Single edits to a minibinder against a GntR family regulator

The target, a bacterial GntR family transcriptional regulator, had this sequence: MQFSDPRSIYLQLADAICDLILRGTYASAEKIPSVRELAGEAGVNPNTILRTVSHLTDQGILYNQRGVGTFVSENARETIMQQRKKTFLDEELTSFFKKIELLGIDFTDLAPLWSQWKAVRQEVRHENQ

The starting binder, 63 residues long, was: SAYDLLSPHEKEVFRKALEAYREGGYSPENLPPELFETPEDREDARLYLIYMPDEDEEEFLSQ

In silico complex, binder last:
Amino acid sequence: MQFSDPRSIYLQLADAICDLILRGTYASAEKIPSVRELAGEAGVNPNTILRTVSHLTDQGILYNQRGVGTFVSENARETIMQQRKKTFLDEELTSFFKKIELLGIDFTDLAPLWSQWKAVRQEVRHENQ
Amino acid sequence: SAYDLLSPHEKEVFRKALEAYREGGYSPENLPPELFETPEDREDARLYLIYMPDEDEEEFLSQ
Repeated sequence: MQFSDPRSIYLQLADAICDLILRGTYASAEKIPSVRELAGEAGVNPNTILRTVSHLTDQGILYNQRGVGTFVSENARETIMQQRKKTFLDEELTSFFKKIELLGIDFTDLAPLWSQWKAVRQEVRHENQ
Repeated sequence: SAYDLLSPHEKEVFRKALEAYREGGYSPENLPPELFETPEDREDARLYLIYMPDEDEEEFLSQ
């Protein structure tokens, strides 16, 4: 796979860091790895990491203490979740609504499908326990 | 250090940033644009001062 836009790479890295925060790998107030460590781990130029951490800092997910390091903000998880919900509602849900409108699917027809989806997931988890 | 991973041009931008900060008294936000060949270099310099000095500033100064 080939990356043709450096901006795209740093956004992908930003998402990866957010995933690690949501999983608990980086806890609130915890120092994240250094620019050197992140660049080495991701195989990218340090400038790409700098753009990544600056992006997350501008969003309030990280904060920096010069000479000490870059840290996970206290409300980082909430901020990430709110941003991801907004992106879903603004882009994916809109596309979904346009599709079901075109297909003539009434929204109320989706409730039993959702219930069925949940029931299947509960049955699978129960059997695997 | 992250400094060692930089290209020769990037290292020069870092040196200019450190000199402006330590000797010129400029903040990362107020770096003179005329010190840098491009606006992109100036932005890189700003980021170096904010995010890299926790490990690379000491190595640079110890040389």

The site ran from the target's helical V35 and R36, past P46, N47 and L50 on another helix, to N64 on a strand and R66 in a loop. It offered both greasy surfaces and polar partners. Every structure and binding effect described here was computed, and nothing was measured. Each candidate was made from, and compared with, the best design so far, the incumbent.

The first candidate, L5Q, was expected to reduce affinity. In the binder's opening loop, leucine had rested against the target's P46, and glutamine still did, but binder S1 lost its backbone hydrogen bond to target R36. A polar amide may have been a poorer match for the proline ring.

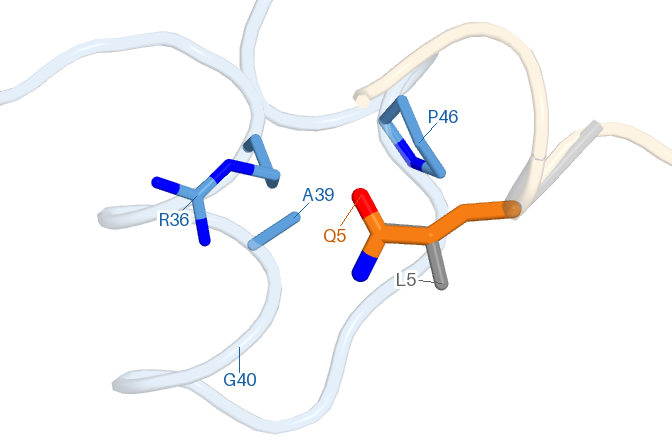
L5Q near target R36, A39, G40 and P46, with the old side chain gray, the new one orange and the target's residues blue. The close-ups each come from a single predicted structure, whose polar contacts are dashed; a bond that most other predictions lack is treated as absent in the text.

With L49F, in the binder's second helix, predicted affinity decreased. Both residues made a backbone hydrogen bond to target R66. Elsewhere, the binder gained salt bridges to target R36 and R51 and a hydrogen bond to N45, while losing the bond from its S1. These contacts did not readily explain the decline.

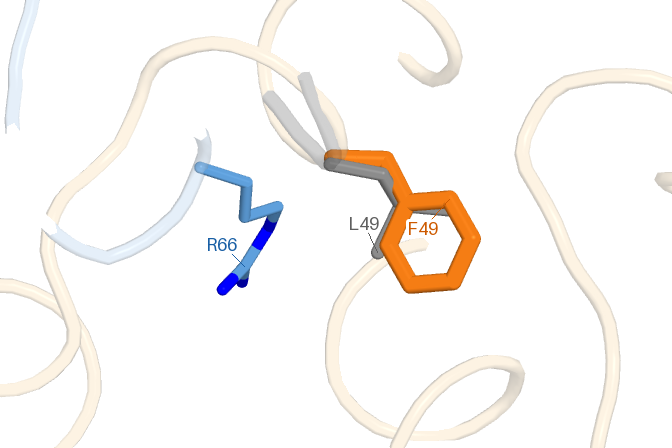
L49F beside target R66.

R46F, on the same helix, was expected to reduce affinity sharply. The arginine had only grazed target S54, yet with phenylalanine no reliable binding pose emerged. Perhaps the arginine mattered to the binder's own structure.

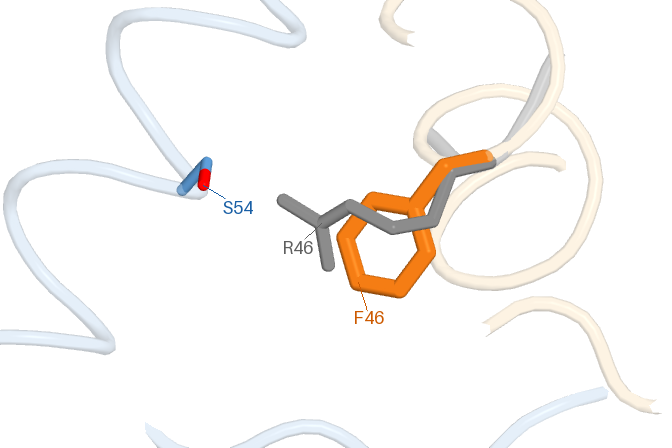
R46F beside target S54.

Predicted affinity decreased with L5G. Glycine merely brushed target N45 and P46, and the bond from binder S1 disappeared, although binder D44 gained a salt bridge to target R51. Removing the side chain probably cost packing and loosened the loop.

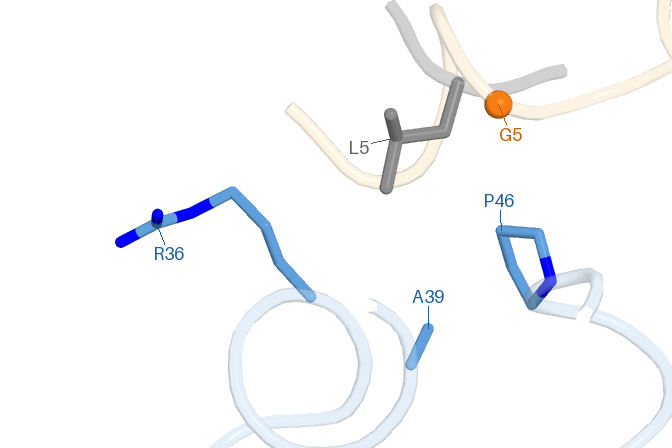
L5G near target R36, A39 and P46.

E57L, in the binder's third helix, left predicted affinity about the same. Glutamate's salt bridge to target R66 gave way to a glancing touch, and the backbone hydrogen bonds from binder S1 and L49 vanished too. Apparently none of these was essential. The starting design remained the incumbent.

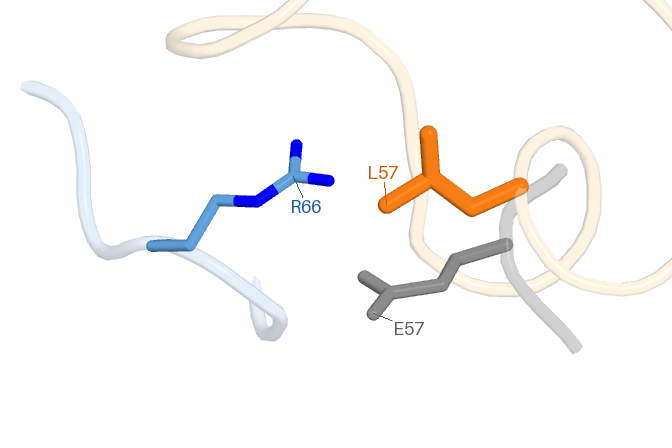
E57L beside target R66.

Y51E brought a large decrease in predicted affinity. From the binder's second helix, tyrosine had lain across target L50, V53, S54 and N64 and hydrogen-bonded to T57. With glutamate, the complex could not be placed with confidence. A short, charged side chain was presumably a poor substitute for a broad ring on this partly hydrophobic surface.

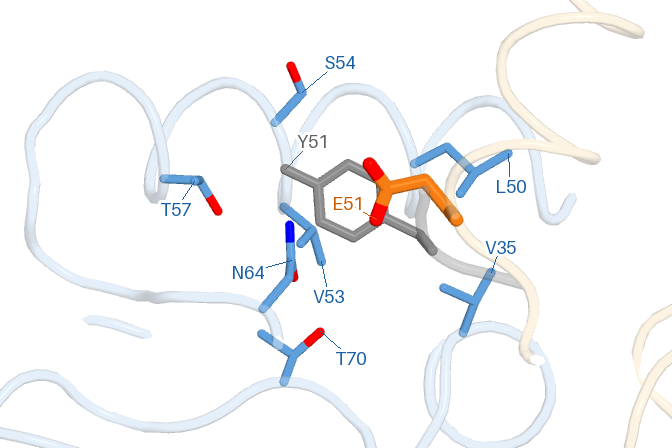
Y51E among target V35, L50, V53, S54, T57, N64 and T70.

At the binder's very tip, S1V was expected to reduce affinity. Serine had made a backbone hydrogen bond to target R36, and the valine variant had no dependable pose. Since other candidates lost that bond and still docked, its loss alone seemed an insufficient explanation.

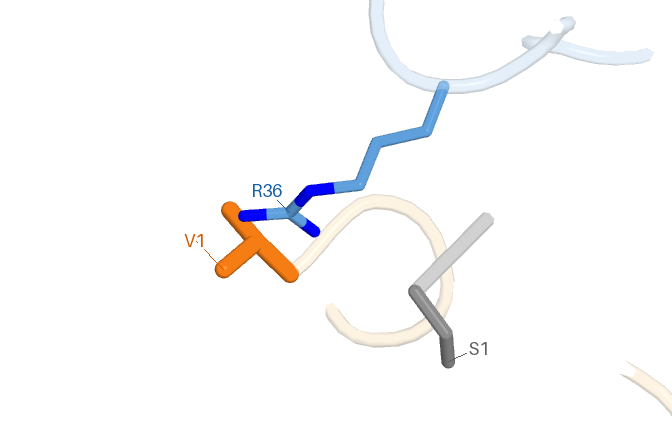
S1V beside target R36, with the variant laid onto the earlier design's pose.

Next door, A2P was expected to enhance affinity. Alanine had packed against target V35 and R36, whereas proline met R36 and A39. Binder L5 shifted from target P46 to V44 and N45, adding a backbone hydrogen bond to N45, while binder S1 and Y48 lost their hydrogen bonds to the target. Proline restricts the backbone and may have settled the loop in a more favorable position. This candidate became the incumbent.

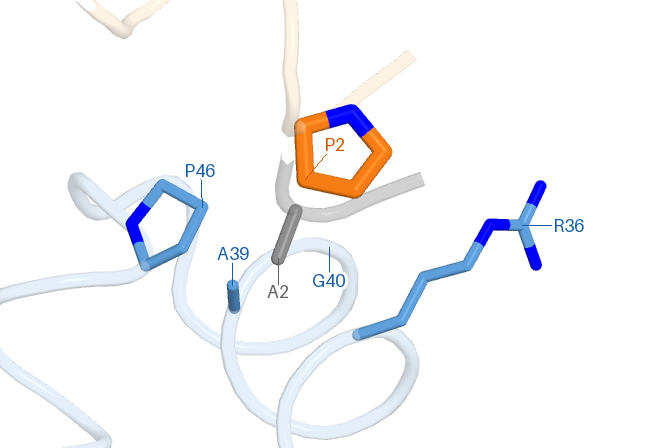
A2P near target R36, A39, G40 and P46, with the old binder laid onto the new pose.

Predicted affinity decreased steeply with L47V. Leucine, in the binder's second helix, had packed against target L50, R51 and S54; valine kept L50 and S54 but no longer reached R51. Shorter and branched close to the backbone, valine probably filled the space less well, and it is also less comfortable in a helix.

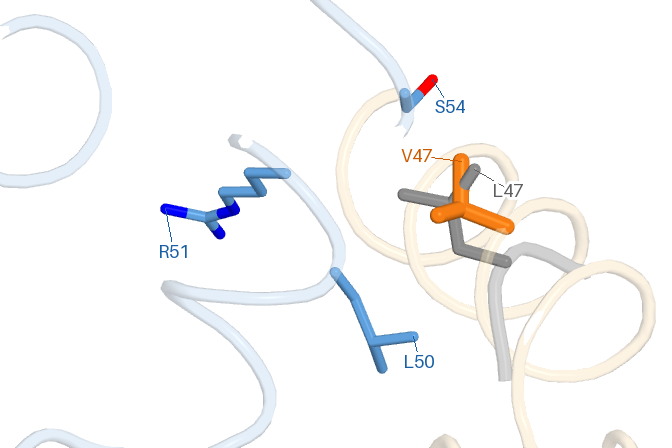
L47V against target L50, R51 and S54.

With P53D, in the loop after that helix, predicted affinity increased. Old and new residues alike only skimmed target S34, and the one gain was distant, with binder Y3 packing against target R36. The local contacts left the result unexplained, though a freer backbone or an extra negative charge near the target's basic residues might have helped. The incumbent now carried A2P+P53D.

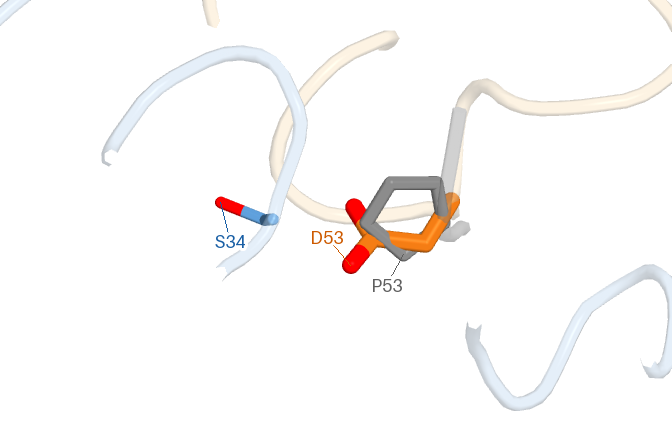
P53D beside target S34.

L6D was expected to reduce affinity greatly. This leucine in the binder's opening loop had covered target P46, and with aspartate there was no trustworthy pose. The likely cause was putting a charge, which prefers water, against a nonpolar ring.

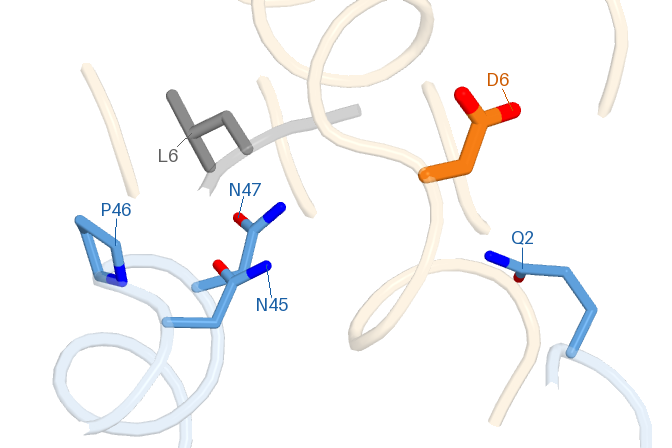
L6D near target Q2, N45, P46 and N47, with the variant laid onto the earlier design's pose.

E10R, in the binder's first helix, made little difference to predicted affinity. Glutamate had hydrogen-bonded to target N45 and N47, while arginine simply packed against N47. Binder D44 and Y48 picked up hydrogen bonds to N47, perhaps compensating, although binder F14 and L47 lost some packing. The charge reversal was tolerated but was not carried forward.

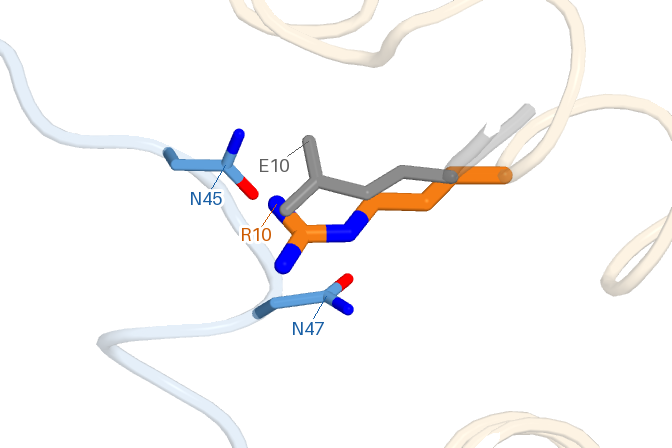
E10R beside target N45 and N47.

One turn along, F14N decreased predicted affinity. Phenylalanine had leaned on target N47 and L50, and asparagine made no lasting contact. Binder L5 and E10 each lost a hydrogen bond, and binder M52 left target V35. The losses were spread widely enough to suggest that the ring also supported its neighbors.

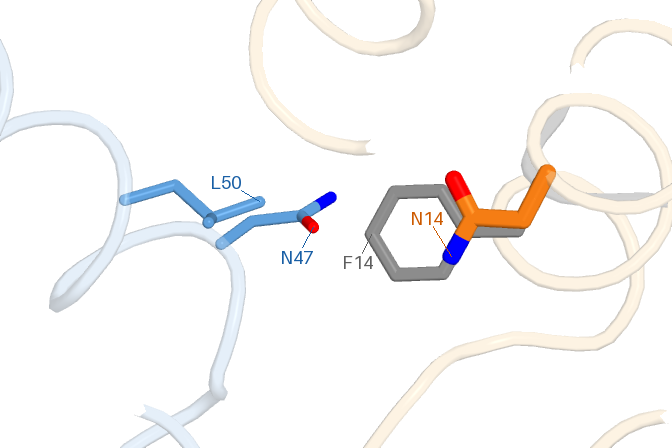
F14N near target N47 and L50.

For E10G, the decrease in predicted affinity was large. Glycine could not make the side-chain hydrogen bonds to target N45 and N47, and no convincing pose was found. Because arginine had been tolerated, the position seemed to need a substantial, helix-friendly side chain more than a particular charge.

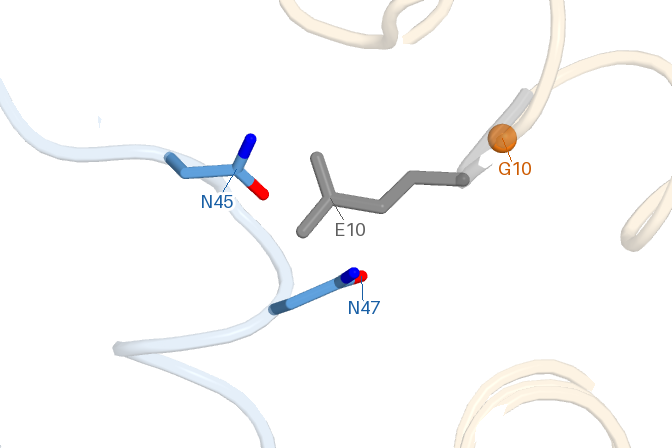
E10G beside target N45 and N47.

E57Q was expected to enhance affinity. In this incumbent, binder E57 no longer held a steady target contact, and glutamine made none either. Binder Y48 gained a hydrogen bond to target N47 and packing on N47 and L50, while binder F14 lost those partners and binder Y21 stopped packing against target R66. Any benefit appeared indirect, and removing the charge was not a sufficient account, since leucine had made no difference in the starting design. The incumbent became A2P+P53D+E57Q.

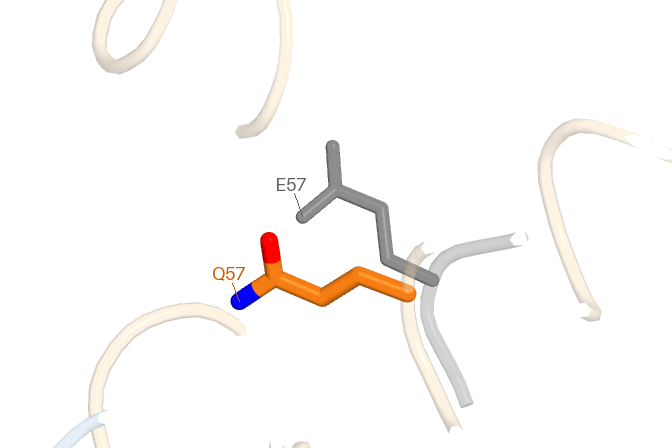
E57Q, with no target residue close enough to be drawn.

With L5R, predicted affinity was essentially unchanged. Arginine kept leucine's packing against target V44 and N45 and its backbone hydrogen bond to N45, and added packing and a hydrogen bond at the backbone of target G43. Its long aliphatic stem may have stood in for leucine in the shifted loop, but the extra contacts brought no net gain, and the incumbent stayed.

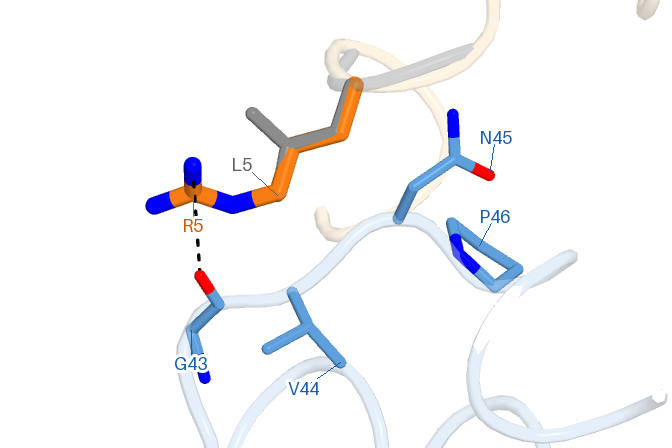
L5R near target G43, V44, N45 and P46.

The best design overall was therefore A2P+P53D+E57Q, with a confidently modelled interface and a predicted affinity far above that of the start. Its sequence was: SPYDLLSPHEKEVFRKALEAYREGGYSPENLPPELFETPEDREDARLYLIYMDDEDQEEFLSQ

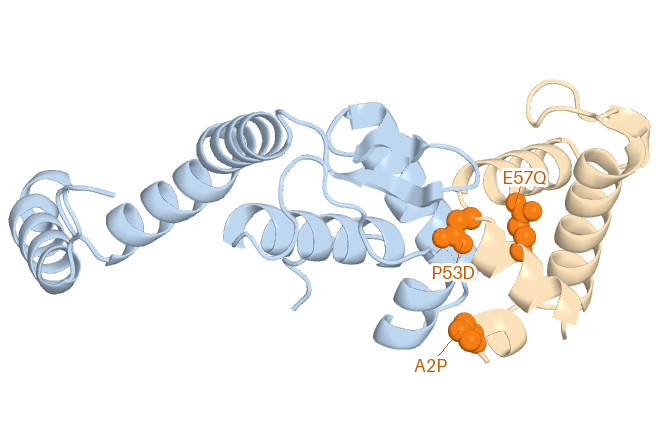
The whole final complex, with the target pale blue, the binder pale orange and the side chains that differ from the start as orange spheres.

For this target, the predictions favored a hydrophobic center around its P46 and L50. On the binder, that meant leucine at 6, the full reach of leucine at 47 and an aromatic ring at 51, with phenylalanine preferred to asparagine at 14. Binder Y48 and M52 also packed on target L50 in the final model, though neither was edited. Target N45 and N47 took hydrogen bonds from binder E10, where arginine also served. In the opening loop, the predictions favored proline at 2 and leucine at 5, or arginine there once the proline was present.

At the other edge, they favored aspartate at 53 and glutamine at 57. In the final model, binder D53 formed a salt bridge with target K31, and binder E55 and D56 paired with target R36, although these pairings were not tested individually. The changes to avoid were acidic residues at binder positions 6 and 51, glycine at 5 or 10, glutamine at 5, valine at 1 or 47, and phenylalanine at 46 or 49. Preserving the packed center appeared to matter more to predicted affinity than adding polar contacts around it.